Interviewer: The target is an N-acetyltransferase domain-containing protein from Phycisphaerae: MKPIVVTAEDCYALRSTVLRPNQPKENWTFDTDSDKRALHMALQDDNDDIVAVVSILPETHVDCEGCPWRLRSMAVREDLHGDGLGSMLITAVLGKLNEGVWCTARKHVEGFYLKHGFNTVGKEFMMNNMPHVRMMKLFTPSQNDDA

The starting antibody Fv, numbered sequentially along each chain, is: VH: DVQLQESGPSLVKPSQTLSLTCSVTGDSITSDNWSWIRKFPGNRLEYMGYVTFLGFTVYNPSLKSRISITRDTSKNQYYLDLNSVTTEDTATYYCANEDGEYWGQGTLVTVSA VL: DIVLTQSPATLSVTPGNSVSLSCRASQSISSKLHWYQQKSHESPRLLIKAASERLSGIPSRFSGSGSGTDFTLSINSVETEDFGMYFCQQSYSYPFTFGGGTKLEIK

Designer: Every structure and binding outcome here is computed rather than measured.

Interviewer: I only have budget for variants that improve binding. Does light-chain S93H qualify?

Designer: It qualifies; predicted binding goes up. Ser93, in CDR-L3, only grazes the target's Thr7 and Asp10. Histidine packs against Asp10 and hydrogen-bonds to it, so a longer polar side chain seems to suit this acidic spot. This variant becomes the current lead.

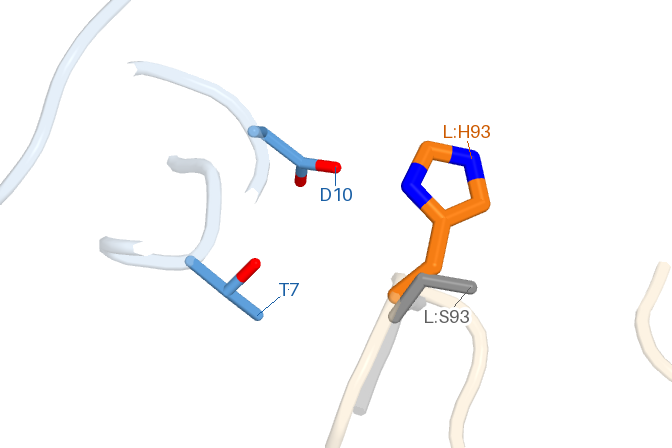
Light-chain S93H near the target's Thr7 and Asp10, with the old side chain gray, the new one orange and target residues blue. Dashes in these pictures mark polar contacts in a single prediction; a bond that most other predictions lack is treated as absent in the text.

Interviewer: Would heavy-chain F56Y bind any differently from the current lead?

Designer: Yes, far more weakly in the prediction. Phe56, in CDR-H2, rests against the target's Val5, Leu39, Met41 and Lys96. Tyrosine keeps those contacts and adds a hydrogen bond to the backbone of the target's Ala92. Burying a hydroxyl in this mostly hydrophobic site may cost more than the bond repays. Phe56 stays.

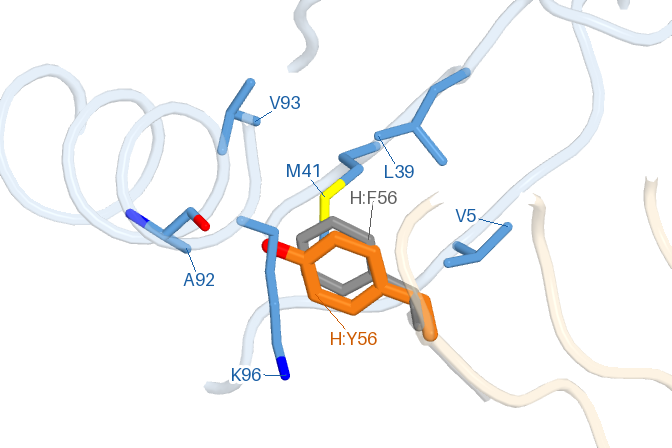
Heavy-chain F56Y among the target's Val5, Leu39, Met41, Ala92, Val93 and Lys96.

Interviewer: Does heavy-chain T57L compromise recognition of the target?

Designer: No, modelled recognition is essentially unaffected. Threonine and leucine both just brush the target's Val5 from this CDR-H2 position, so the extra hydrophobic bulk apparently finds little to rest on. We keep Thr57.

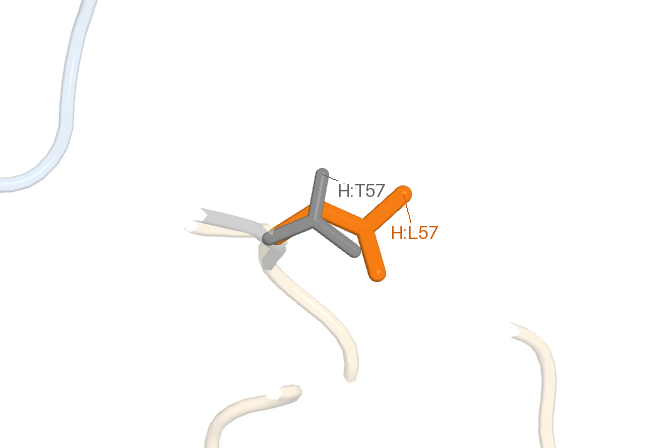
Heavy-chain T57L, with no target residue close enough to be drawn.

Interviewer: I'd welcome your opinion on whether heavy-chain D99T pushes affinity up or down.

Designer: Neither direction, the prediction suggests. Asp99, in CDR-H3, forms a salt bridge with the target's Lys36, while threonine makes no lasting contact. Elsewhere, heavy-chain Leu54 gains packing against the target's Lys96. That may compensate, or the bridge may be dispensable because heavy-chain Asp32 and Glu101 also pair with Lys36. The current lead retains Asp99.

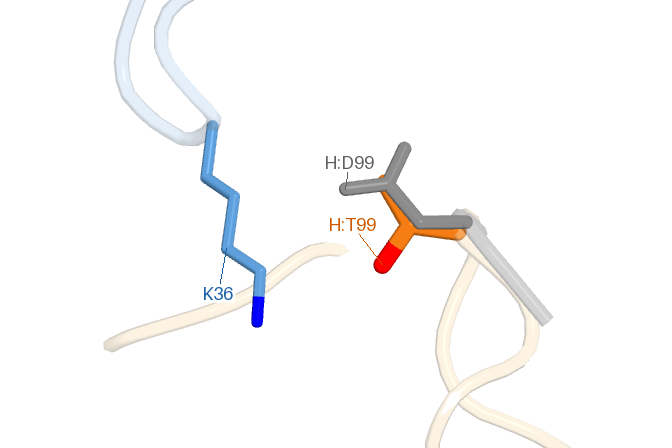
Heavy-chain D99T beside the target's Lys36.

Interviewer: Would light-chain F96D disrupt binding?

Designer: Yes, predicted binding is severely disrupted. Phe96, in CDR-L3, lightly touches the target's Thr7, and aspartate loses that contact. So small a loss hardly explains the result. This position commonly lies where the two antibody chains meet, so replacing a ring with a charge may unsettle the binding surface. Phe96 remains.

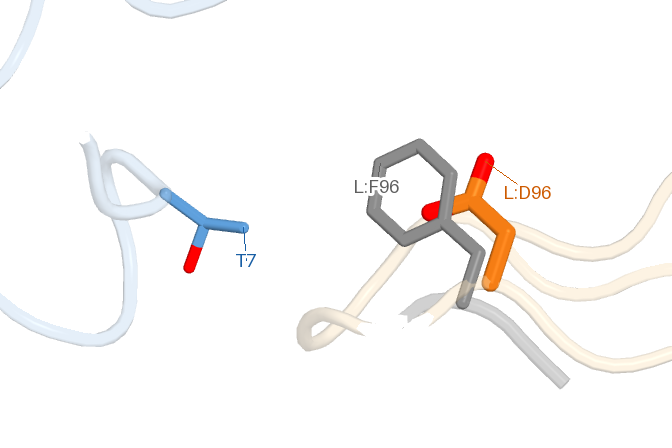
Light-chain F96D near the target's Thr7.

Interviewer: Does heavy-chain F53H earn a place in my budget for better binders?

Designer: It doesn't; computed binding is flat. Phe53, in CDR-H2, lies against the target's Arg37, Ala38, Leu39 and Trp69. Histidine keeps the packing on Arg37 and Trp69, gives up the other two, and hydrogen-bonds to the Arg37 backbone. That looks like an even trade of packing for polar contact, and we stay with phenylalanine.

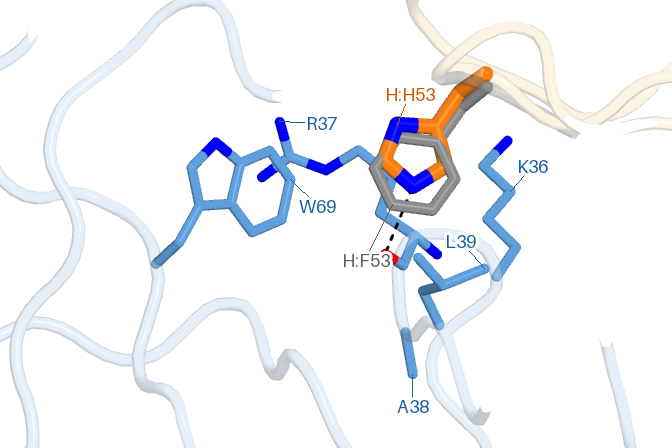
Heavy-chain F53H with the target's Lys36, Arg37, Ala38, Leu39 and Trp69.

Interviewer: Would light-chain Y92N change how strongly the antibody binds?

Designer: Yes, it is expected to bind more weakly. Tyr92, in CDR-L3, packs on the target's Glu9 and hydrogen-bonds through its backbone to the target's Thr7. Asparagine does both too, but light-chain Lys32, in CDR-L1, loses its packing and salt bridge with Glu9. The ring may help hold that pair together. Tyr92 is kept.

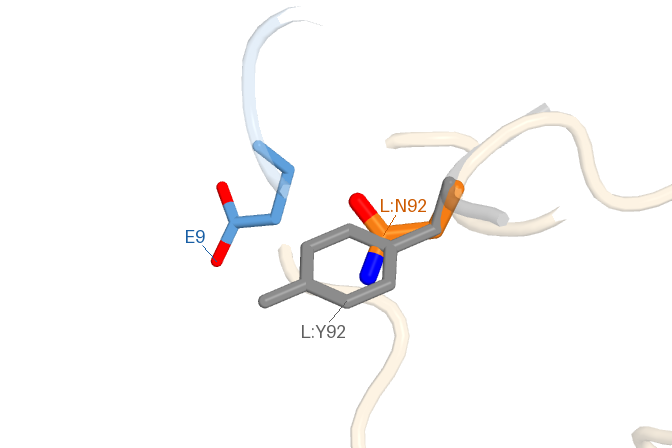
Light-chain Y92N beside the target's Glu9.

Interviewer: Does light-chain Y92E compromise recognition?

Designer: Yes, predicted recognition is heavily compromised. Glutamate preserves the backbone bond to the target's Thr7 and still packs on Glu9, but it brings one negative charge close to another. Repulsion probably compounds the loss of the ring. The current lead is unchanged.

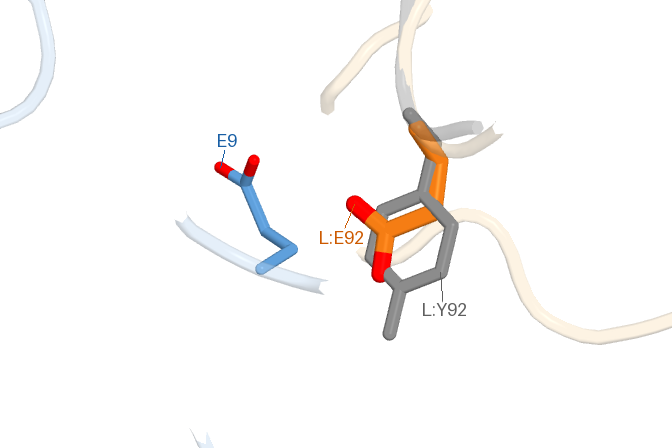
Light-chain Y92E next to the target's Glu9.

Interviewer: In your view, does light-chain Y92S move affinity up or down?

Designer: Down, according to the model. The backbone bond to the target's Thr7 survives, as it needs no particular side chain. However, serine no longer packs on the target's Glu9, and neither does light-chain Lys32. Serine seems too small to support this patch, so we keep tyrosine.

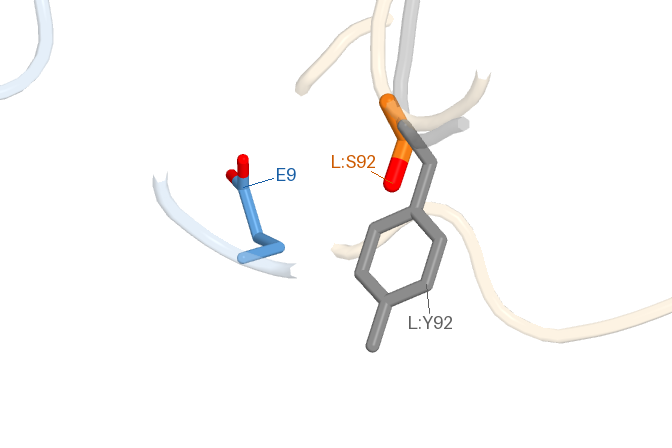
Light-chain Y92S near the target's Glu9.

Interviewer: Would heavy-chain E98R disrupt binding to the target?

Designer: No, it enhances predicted binding. Glu98, in CDR-H3, has no stable contact with the target, whereas arginine just reaches the target's Asp35 and Lys36. It may offer Asp35 a favorable charge or ease crowding among the antibody's acidic residues, though such faint contacts cannot settle the reason. Arg98 joins His93 in the current lead.

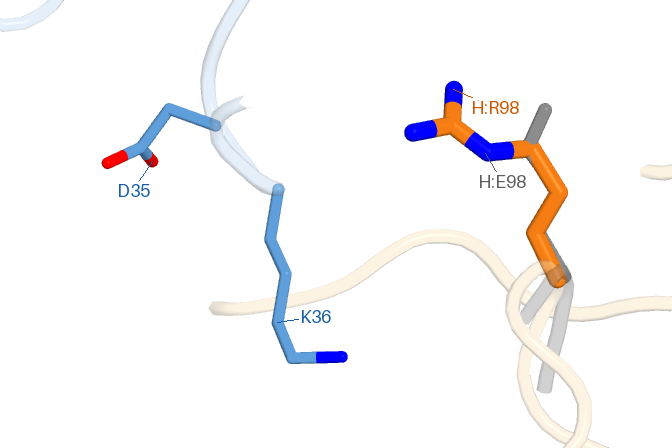
Heavy-chain E98R near the target's Asp35 and Lys36.

Interviewer: With my budget reserved for improvements, does light-chain Y92F qualify?

Designer: It doesn't; modelled binding is about level. Like tyrosine, phenylalanine packs on the target's Glu9 and makes the backbone bond to Thr7. Alongside the asparagine, glutamate and serine variants, this suggests that the aromatic ring matters and its hydroxyl is optional. Tyr92 stays.

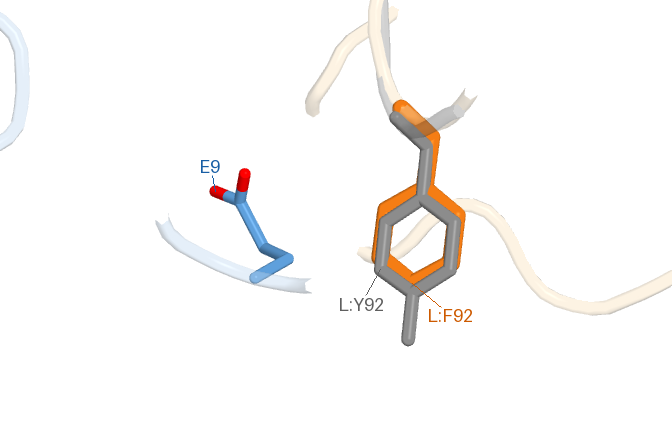
Light-chain Y92F against the target's Glu9.

Interviewer: Would heavy-chain D32K bind any differently from the current lead?

Designer: Yes, the prediction is for much weaker binding. Asp32, in CDR-H1, packs on the target's Lys36 and forms a salt bridge with it. With lysine there, the complex cannot be modelled reliably, so I can't describe new contacts. A likely cause is that the substitution turns attraction into repulsion. We hold on to Asp32.

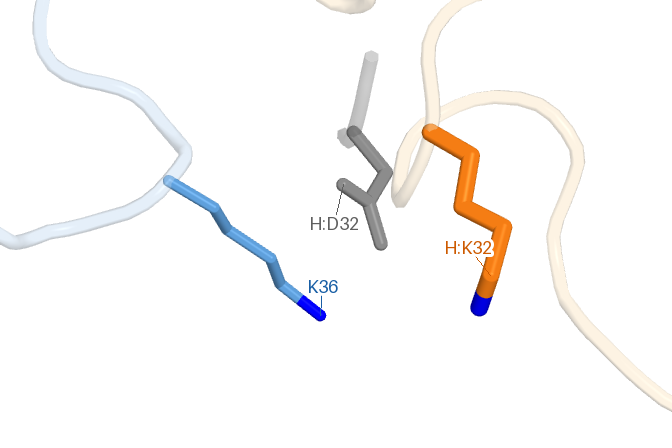
Heavy-chain D32K with the target's Lys36.

Interviewer: Does light-chain Y94F compromise recognition?

Designer: No, computed recognition improves. At this CDR-L3 position, both rings make only glancing contact with the target's Thr7, so the contacts don't explain the gain. Perhaps the hydroxyl was partly shielded from water without a good partner. Phe94 goes into the current lead.

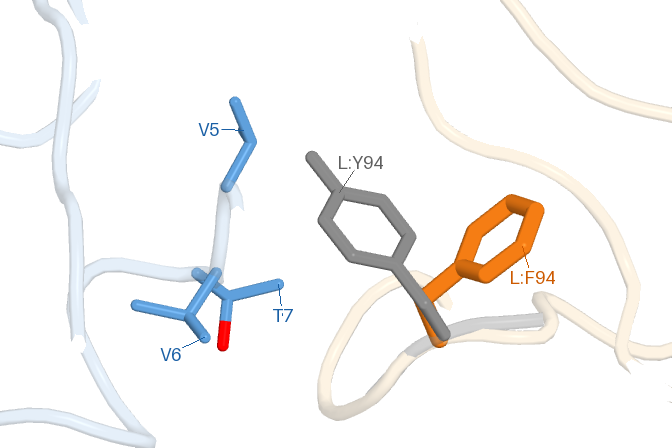
Light-chain Y94F near the target's Val5, Val6 and Thr7.

Interviewer: Which way would you say light-chain H93S pushes affinity?

Designer: Down, in the prediction. This substitution restores the original serine, and in the current lead both residues hydrogen-bond to the target's Asp10. The mere presence of that bond therefore cannot explain histidine's advantage. Its size or bonding geometry may fit better, but that is an inference. His93 is retained.

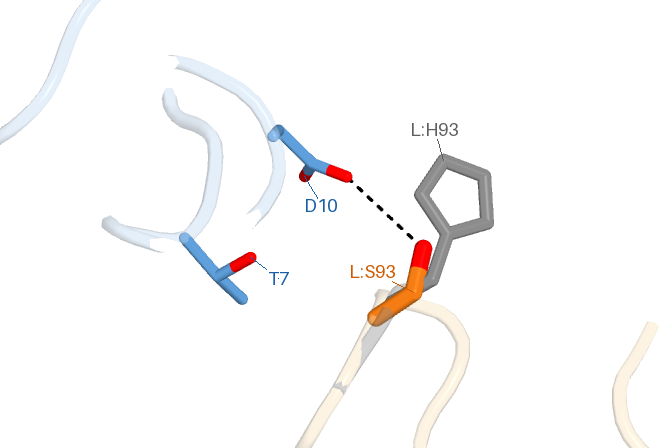
Light-chain H93S beside the target's Thr7 and Asp10.

Interviewer: Which design comes out best overall?

Designer: The one combining light-chain S93H and Y94F with heavy-chain E98R. It is predicted to bind far better than the starting antibody, and its interface is modelled with confidence.

Its sequence is: VH: DVQLQESGPSLVKPSQTLSLTCSVTGDSITSDNWSWIRKFPGNRLEYMGYVTFLGFTVYNPSLKSRISITRDTSKNQYYLDLNSVTTEDTATYYCANRDGEYWGQGTLVTVSA VL: DIVLTQSPATLSVTPGNSVSLSCRASQSISSKLHWYQQKSHESPRLLIKAASERLSGIPSRFSGSGSGTDFTLSINSVETEDFGMYFCQQSYHFPFTFGGGTKLEIK

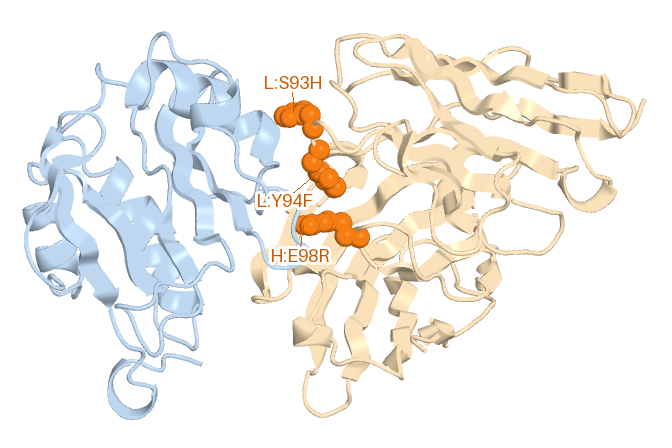
The whole final complex, with the target pale blue, the antibody pale orange and side chains that differ from the start as orange spheres.

Interviewer: What does this target want from a binder?

Designer: The predictions favor complementing three regions. The target's hydrophobic surface around Val5, Leu39, Met41 and Trp69 takes the CDR-H2 rings: phenylalanine at heavy-chain 56, and phenylalanine or histidine at 53. Heavy-chain Thr52 and Val58 add packing on Val5, and Leu54 on the target's Leu97.

The target's Lys36 calls for acidic partners. Heavy-chain Asp32, Asp99 and Glu101 supply them, though Asp99 appears replaceable, and heavy-chain Asn33 bonds to the lysine's backbone. Nearby, at heavy-chain 98, arginine is preferred to glutamate.

Around the target's Thr7, Glu9 and Asp10, the predictions favor light-chain Lys32 pairing with Glu9, an aromatic ring at 92, histidine at 93, and phenylalanine at 94 and 96.

They argue against a hydroxyl on the ring at heavy-chain 56, a positive charge at heavy-chain 32, small polar residues at light-chain 92, and acids at light-chain 92 or 96.